The target was a DJ-1 family protein.

Target sequence: MMKVMVPLTDGFEEIEALTVVDVLRRAGLDVETVGVVRSVVKGAHGVRVMADKRLMEVNPRQYDVIVLPGGPGYKTLARASKLMETLKEFHSKGKTIGAICAAPAVLAQAGILEEKRATIYPGMEKELSYPRGNRVVIDENIITSQGPGTAMEFALALVKKLKGNTEMMKLKQELVVS

Starting binder sequence: DREEALEELDEEMGPEYEARKAEFQALKAVMNSEDATDEDKARYRKVRREFREFTKEYAERYARIQQ

This is the structural model for those sequences.
Amino acid sequence: MMKVMVPLTDGFEEIEALTVVDVLRRAGLDVETVGVVRSVVKGAHGVRVMADKRLMEVNPRQYDVIVLPGGPGYKTLARASKLMETLKEFHSKGKTIGAICAAPAVLAQAGILEEKRATIYPGMEKELSYPRGNRVVIDENIITSQGPGTAMEFALALVKKLKGNTEMMKLKQELVVS
Amino acid sequence: DREEALEELDEEMGPEYEARKAEFQALKAVMNSEDATDEDKARYRKVRREFREFTKEYAERYARIQQ
């Protein structure tokens, strides 16, 4: 069973983070929310969640996938050295990396988007080496998307990459996605 | 419109991007091995620099189209 890390910082975008967690768990993936600074994390719009683990408590090498939510908290993600080193290691090993909204800027700052097509929150395109306007962009092991309104599409694209088209289509129907 | 302009940009710059990406990726594989020579390292730095200059131009043109 693939193990997925969703790191959370204060200011995380609730729609993006929780949609990813919900959809990937429905797909049978072992999804863990990981508080970067603390266990109780307050989202950008005031939703408080208890993360499953803290970053200091986990061995990042035990995860197969990392998915970064956006929101103002992306800046704290970019400052977390353990997380940035994890991104570099995942990239070097071809492990799947997802980032949505402002979070693709964190990938760029880690130096892993130099040769990748990617998308990002509208208006932030200069953060990328090769920006695209698509709502979801897949380039090899890296999947990016634009914001809260693309979170379902982003999560389903992750399911398709990790579990295949059949599972993705099944979930699309179960989630009543058009 | 912006979509057509982006398609034209990709037609213009896409083939060179793919060629530069392939060369950069090949040298990254060499640099990840235990066998990288000083010549390999110098070539990697040059190819990476040129690739970054190319993608910077692309991103600037992309941004102008989006304005």
């Amino acid at each position: 069973m693939m193990k997925v890390m969703v790191p959370l910082t204060d200011g995380f975008e609730e729609i993006e983070a929780l949609t990813v967690v919900d959809v990937l768990r429905r797909a049978g993936l072992d999804v863990e929310t990981v508080g970067v600074v603390r266990s109780v994390v307050k989202g950008a719009h005031g939703v408080r969640v208890m993360a499953d683990k803290r970053l200091m408590e986990v061995n990042p090498r035990q995860y197969d996938v990392i998915v970064l939510p956006g929101g103002p908290g992306y800046k704290t993600l970019a400052r977390a050295s353990k997380l940035m080193e994890t991104l570099k290691e995942f990239h070097s090993k071809g492990k799947t990396i997802g980032a949505i909204c402002a979070a693709p800027a964190v990938l760029a700052q880690a130096g892993i988007l130099e040769e990748k097509r990617a998308t990002i929150y509208p208006g932030m395109e200069k953060e990328l080496s090769y920006p695209r306007g698509n709502r979801v962009v897949i380039d090899e092991n890296i999947i990016t998307s634009q914001g809260p309104g693309t979170a379902m599409e982003f999560a389903l694209a992750l399911v398709k990459k990790l579990k295949g088209n059949t599972e993705m289509m099944k979930l699309k129907q179960e989630l009543v996605v058009s | 419109d912006r979509e057509e302009a982006l398609e034209e940009l990709d037609e213009e710059m896409g083939p060179e991007y793919e060629a530069r990406k392939a060369e950069f990726q090949a040298l990254k594989a060499v640099m990840n091995s235990e066998d990288a020579t000083d010549e390999d390292k110098a070539r990697y730095r040059k190819v990476r620099r040129e690739f970054r200059e190319f993608t910077k131009e692309y991103a600037e043109r992309y941004a102008r189209i989006q304005q």

Every structure described here, and every gain, loss or absence of change in binding, was calculated by computer; none was measured in an experiment.

### Candidate 1: Y17R, K21R, F51R

The first working design was the starting binder, whose position on the target was not predicted with confidence, so no contacts could be assigned to its residues. Two of these mutations lay in the binder's first helix: Y17R exchanged an aromatic ring for a positive charge, and K21R kept the charge on a larger head group. F51R, in the second helix, replaced another ring with a charge. Together they were computed to be unfavorable, and the working design was kept. The candidate's placement was also uncertain. The loss of two aromatic side chains may have contributed, but the three effects could not be separated.

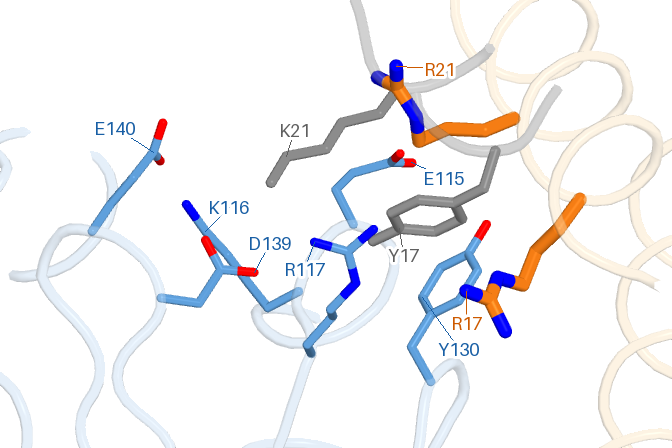
Close-up of Y17R and K21R, with the old side chains in gray, the new ones in orange and target residues Glu115, Lys116, Arg117, Tyr130, Asp139 and Glu140 in blue. Each close-up shows one of several predicted models, with close polar atoms joined by dashes; the text follows the consensus of the predictions, so the two can differ.

### Candidate 2: Y58W

Tyr58 sat in the binder's second helix, and its partners on the target were unresolved in the working design. Y58W kept an aromatic side chain but made it bulkier and removed the hydroxyl group. Predicted binding was reduced, so Tyr58 stayed. No reliable new contacts emerged. Tryptophan's extra size or the missing hydroxyl may have been at fault; this mutation alone could not tell which.

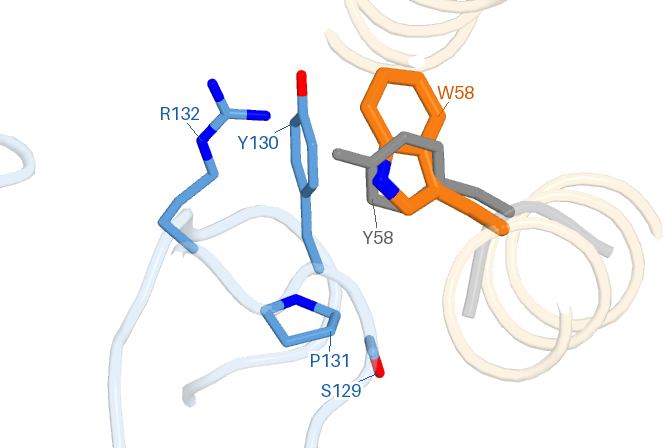
Close-up of Y58W, with target residues Ser129, Tyr130, Pro131 and Arg132 drawn.

### Candidate 3: E18Y, K21R, Y62M

In the first helix, E18Y replaced a negative charge with an aromatic ring, while K21R preserved a positive one. In the second, Y62M exchanged a ring bearing a hydroxyl for a flexible, nonpolar chain. What the original three residues touched was not known with any confidence. The combination was predicted to be damaging and was not carried forward. Its own contacts were equally unclear. Lost charge at position 18 and lost aromaticity at position 62 are both possible causes, and neither was isolated.

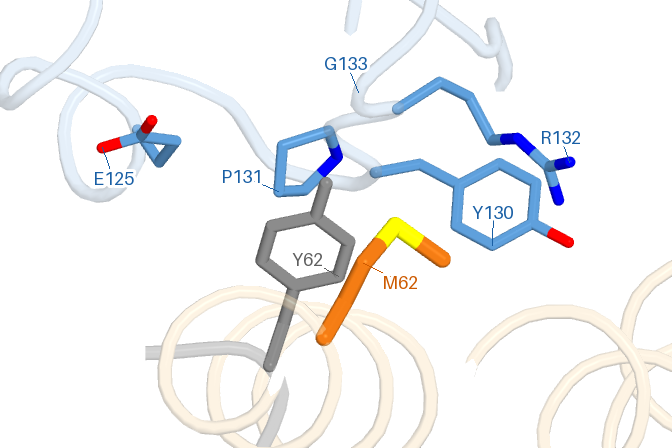
Close-up of Y62M, with target residues Glu125, Tyr130, Pro131, Arg132 and Gly133 drawn.

### Candidate 4: Y58L

This mutation returned to Tyr58, still without assigned contacts, and replaced it with leucine: smaller, nonpolar, and lacking both ring and hydroxyl. It was computed to be unfavorable, leaving the working design as it was. The new placement was no more certain than the old. Since tryptophan had also fared worse, the likelier reading is that position 58 needed something neither replacement offered, such as tyrosine's hydroxyl.

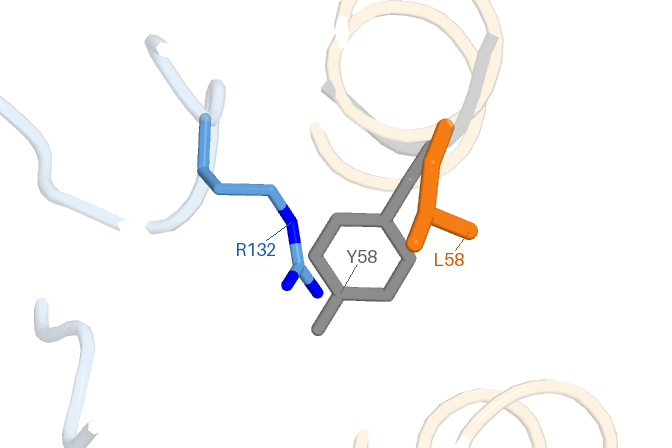
Close-up of Y58L, with the old binder laid onto the new pose and target residue Arg132 drawn.

### Candidate 5: R48N

Arg48, in the second helix, carried a long, positively charged side chain whose partner, if any, was not resolved. R48N made it short and neutral while keeping it polar. Predicted binding was reduced, and arginine was retained. With no dependable contacts before or after, the structure offered no direct explanation. Loss of the positive charge, or of the reach that came with it, is a reasonable inference.

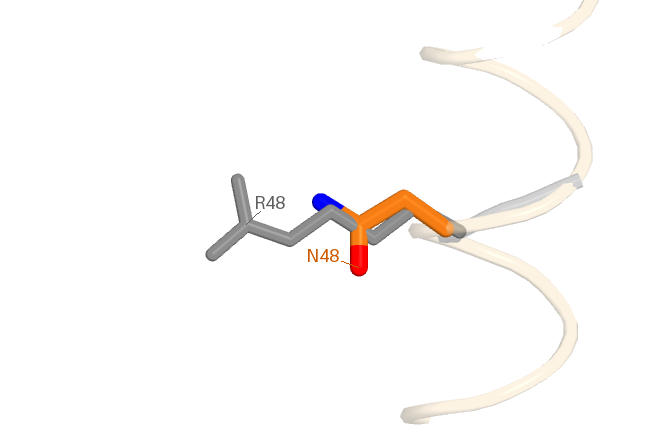
Close-up of R48N, with the old binder laid onto the new pose and no target residue close enough to be drawn.

### Candidate 6: Q25E, K28M, Q66E

Gln25 and Lys28 belonged to the first helix and Gln66 to the end of the second; none had a confidently modelled partner. Q25E and Q66E each turned a neutral amide into a negative charge of similar size, and K28M removed a positive charge while keeping a long side chain. The set was predicted to be damaging, so all three original residues remained. No trustworthy contacts appeared. All three mutations made the binder more negative, which may have mattered, though their separate contributions are unknown.

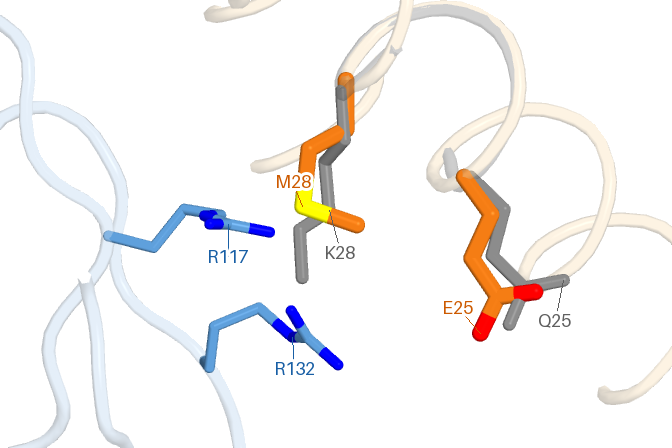
Close-up of Q25E and K28M, with the old binder laid onto the new pose and target residues Arg117 and Arg132 drawn.

### Candidate 7: Y58M

Here Tyr58, its contacts still unassigned, became methionine, a long and flexible nonpolar residue. The mutation was computed to be unfavorable and was set aside. It brought no clear placement. Like tryptophan and leucine, methionine lacks a hydroxyl, so the three single mutations at this position fit the same tentative explanation.

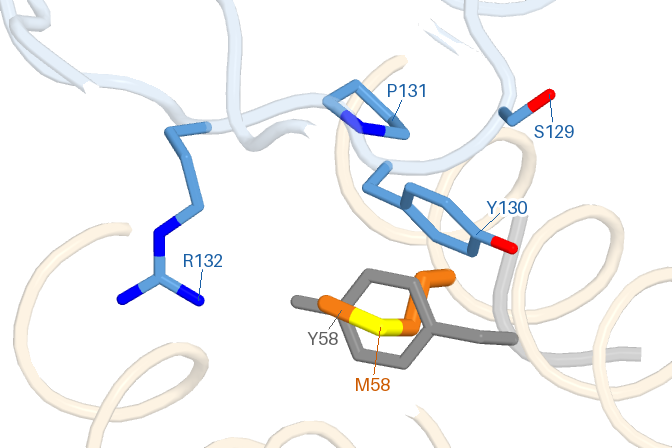
Close-up of Y58M, with target residues Ser129, Tyr130, Pro131 and Arg132 drawn.

### Candidate 8: G14W, K28R, Y58V

G14W put the largest natural side chain where the first helix had none. K28R, in the same helix, kept the positive charge, and Y58V reduced the second-helix tyrosine to a small, branched, nonpolar residue. The working design gave no reliable contacts for any of them. Predicted binding was reduced, and the candidate was dropped. Its placement also remained uncertain. The bulk added at position 14 could have caused a clash, but Y58V may equally have contributed.

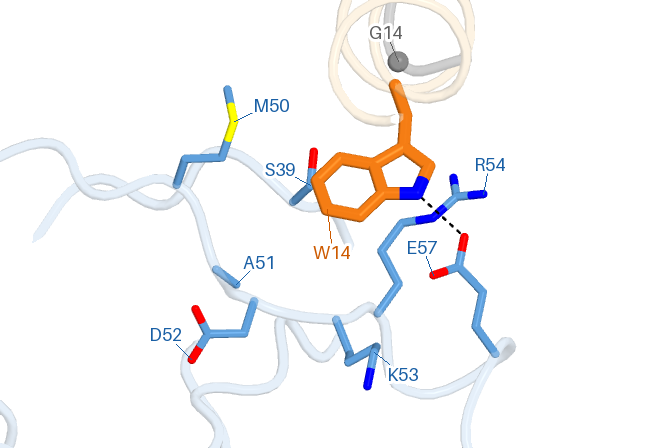
Close-up of G14W, with the old binder laid onto the new pose and target residues Ser39, Met50, Ala51, Asp52, Lys53, Arg54 and Glu57 drawn.

### Candidate 9: Y17R, Y58E, A59L

Two tyrosines, one in each helix, were replaced by charged residues: positive at 17 and negative at 58. Beside the latter, A59L enlarged a small nonpolar side chain. Contacts for the original residues were not established. The combination was predicted to be damaging, and the working design went forward unchanged. The model gave no firm new contacts. Replacing two aromatic rings with charges is a plausible cause, although A59L cannot be excluded.

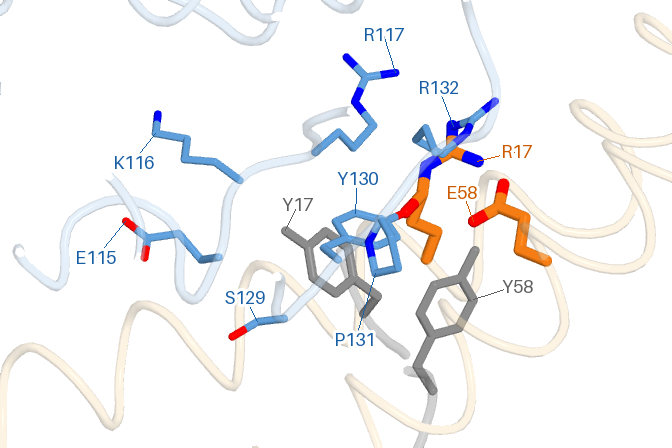
Close-up of Y17R and Y58E, with target residues Glu115, Lys116, Arg117, Ser129, Tyr130, Pro131 and Arg132 drawn.

### Candidate 10: R52V

Arg52 lay one helical turn after Arg48 in the second helix, with no confidently placed partner. R52V replaced its long, charged side chain with a short, nonpolar one. It was computed to be unfavorable, and arginine was kept. The candidate's contacts were no clearer. As with R48N, a lost positive charge is the simplest inference.

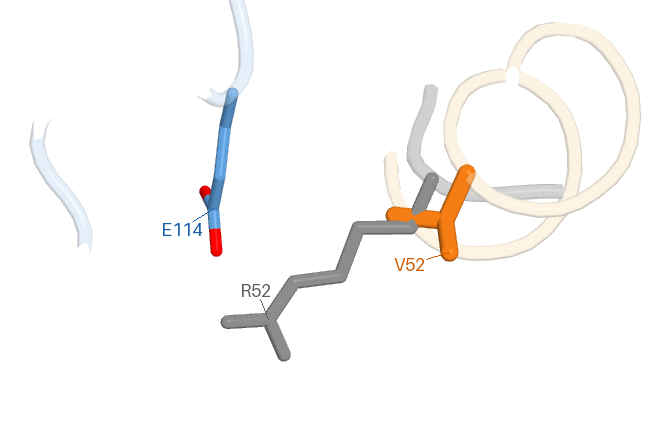
Close-up of R52V, with target residue Glu114 drawn.

### Candidate 11: E7R, Y17W, K28D

All three mutations fell in the first helix. E7R and K28D reversed the charge at their positions, while Y17W exchanged one aromatic residue for a larger one. The old residues' contacts were undetermined. Predicted binding was reduced, so none of the changes was adopted. Nor was the new placement reliable. Either charge reversal could have broken a favorable pairing, which leaves the effect of tryptophan at position 17 unknown.

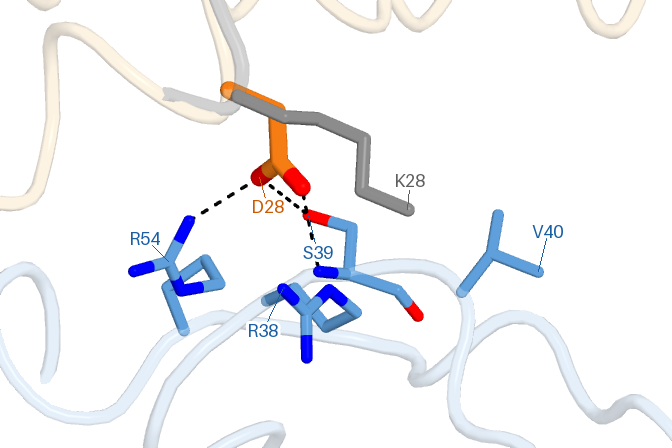
Close-up of K28D, with the old binder laid onto the new pose and target residues Arg38, Ser39, Val40 and Arg54 drawn.

### Candidate 12: E18A, R48E, A63W

E18A removed a negative charge from the first helix. In the second, R48E turned a positive charge negative, and A63W replaced a small side chain with a very large one. No contacts were established for the originals. The set was predicted to be damaging, and the working design was retained. The contacts again offered no explanation. R48E is a suspect, since R48N alone had also lowered the prediction, but the other two changes may have shared in the loss.

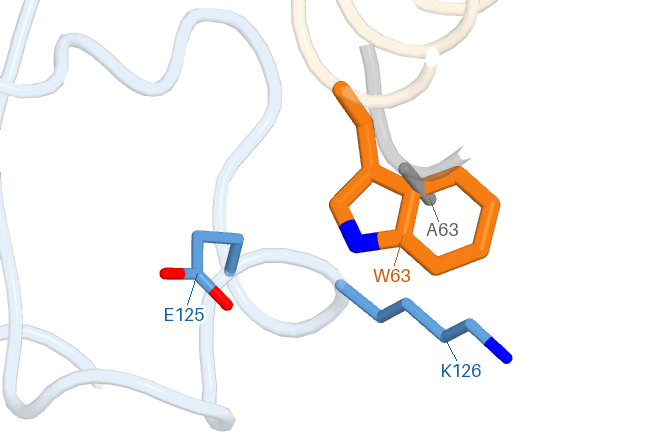
Close-up of A63W, with target residues Glu125 and Lys126 drawn.

### Candidate 13: D10N, A59S, R64A

D10N, in the first helix, replaced a negative charge with a neutral amide of similar size. In the second helix, A59S added a small hydroxyl and R64A removed a long, charged side chain. The working design still gave no dependable contacts for these positions. Predicted binding was greatly improved, and all three mutations entered the working design. Asn10 now made a hydrogen bond to the target's Arg117. Ser59 had only marginal contact with Glu125, Lys126, Leu128, Ser129 and Pro131, and Ala64 had no lasting contact. These modest interactions do not explain so large a gain, and no single mutation can be credited with it.

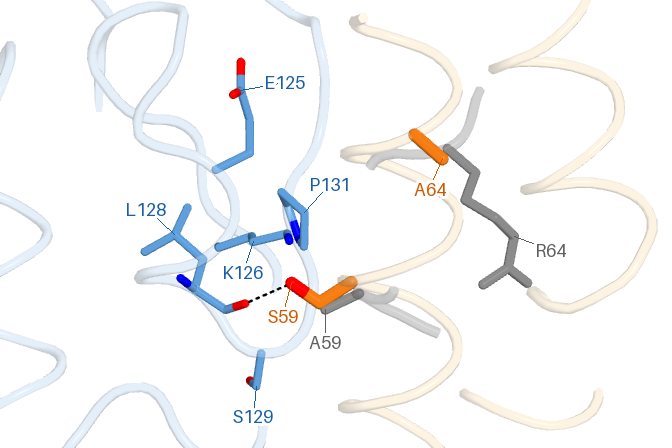
Close-up of A59S and R64A, with target residues Glu125, Lys126, Leu128, Ser129 and Pro131 drawn.

### Candidate 14: Y17D, F24Y, Y58F

In the new working design, Tyr17 hydrogen-bonded to the backbone of the target's Glu115 and Lys116 and packed against Arg117 and Tyr130. Phe24, also in the first helix, packed against Glu114 and Glu115. Tyr58, in the second, lay against Tyr130 and Pro131 and hydrogen-bonded to the backbone of Pro131. The mutations made position 17 acidic, gave position 24 a hydroxyl and took one from position 58.

Predicted binding was greatly reduced, and the working design was left intact. The binder shifted on the target. Asp17 formed salt bridges with Arg117 and Arg132, Tyr24 hydrogen-bonded to Glu115 while still packing there, and Phe58 moved onto Arg132. Lys21 gained a salt bridge with Glu140, but Arg48 lost its own with Glu114. The new charge pairs apparently did not make up for the lost contacts, though the three mutations cannot be ranked.

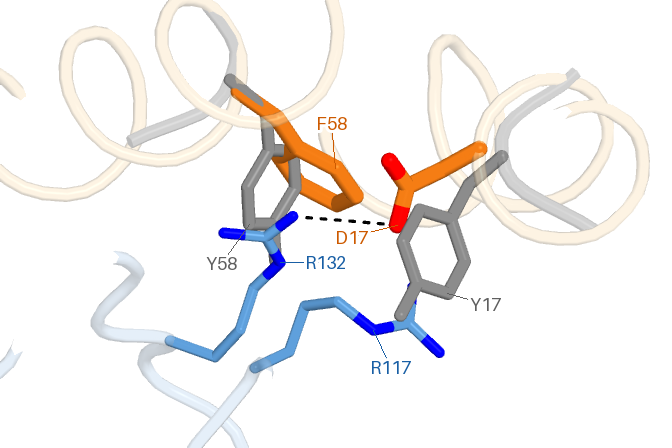
Close-up of Y17D and Y58F, with the old binder laid onto the new pose and target residues Arg117 and Arg132 drawn.

### Candidate 15: Y17F

Tyr17 still had the contacts just described: hydrogen bonds to the backbone of Glu115 and Lys116, and packing against Arg117 and Tyr130. Y17F kept the ring and removed only the hydroxyl. The mutation was predicted to be highly advantageous and was adopted. Phe17 packed against Glu115, Lys116, Arg117 and Tyr130. Elsewhere, Glu7 gained a salt bridge with Arg132, Asn10 packed against that same arginine, and the backbone of Gly14 hydrogen-bonded to Tyr130; Lys21 lost a hydrogen bond to the backbone of Glu115. A nonpolar ring probably suited this spot better than one with a polar group, and the added contacts may have helped.

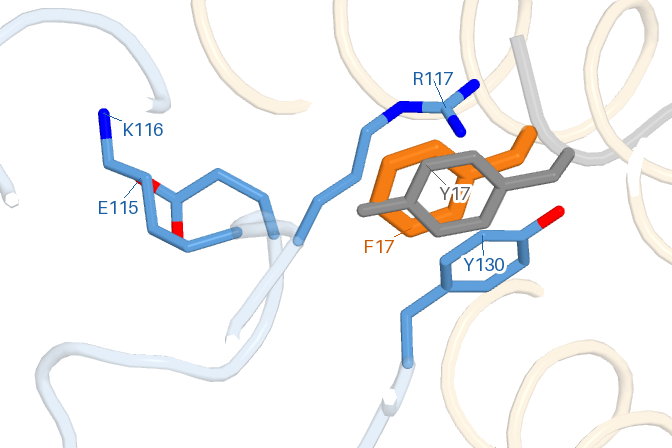
Close-up of Y17F, with target residues Glu115, Lys116, Arg117 and Tyr130 drawn.

### Final design

The best design overall was the one reached with Y17F, which also carried D10N, A59S and R64A. It was predicted to bind far better than the starting binder, with a confidently modelled interface.

Final binder sequence: DREEALEELNEEMGPEFEARKAEFQALKAVMNSEDATDEDKARYRKVRREFREFTKEYSERYAAIQQ

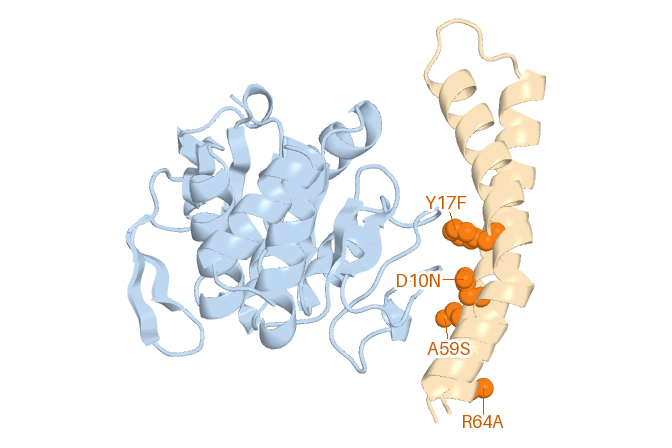
The whole final complex, with the target in pale blue, the binder in pale orange and the side chains that differ from the start as orange spheres.

### What this target wants from a binder

The predictions favored an aromatic, nonpolar center with matched charges around it. At position 17, phenylalanine was preferred to tyrosine in a direct comparison. Arginine, aspartate and tryptophan fared worse there, but always alongside other mutations. Position 58 favored tyrosine, which packed against Tyr130 and Pro131 and hydrogen-bonded to the backbone of Pro131. Tryptophan, leucine and methionine each lowered the prediction on their own; valine, glutamate and phenylalanine did so only in combinations. Phe24 and Tyr62 also made contacts worth keeping, though neither was tested alone.

The target's acidic residues called for positive side chains. Arg48 and Arg52 paired with Glu114, Lys28 with Glu115, and Lys21 with Asp139 and Glu140. R48N and R52V were each unfavorable alone, although both were tested before the binding position was clear. Arginine in place of Lys21 or Lys28 appeared only in losing combinations, so whether it would serve there is open. Near Arg117 and Arg132, the predictions favored acidic or polar partners: Glu7, Glu18 and Asn10.

The predictions advise against removing or reversing these charges, and against giving up the hydroxyl-bearing ring at position 58. Bulk at Gly14 is also a risk, since its backbone bonded to Tyr130, but G14W was never tested alone. D10N, A59S and R64A are best kept together, because their individual effects remain unknown.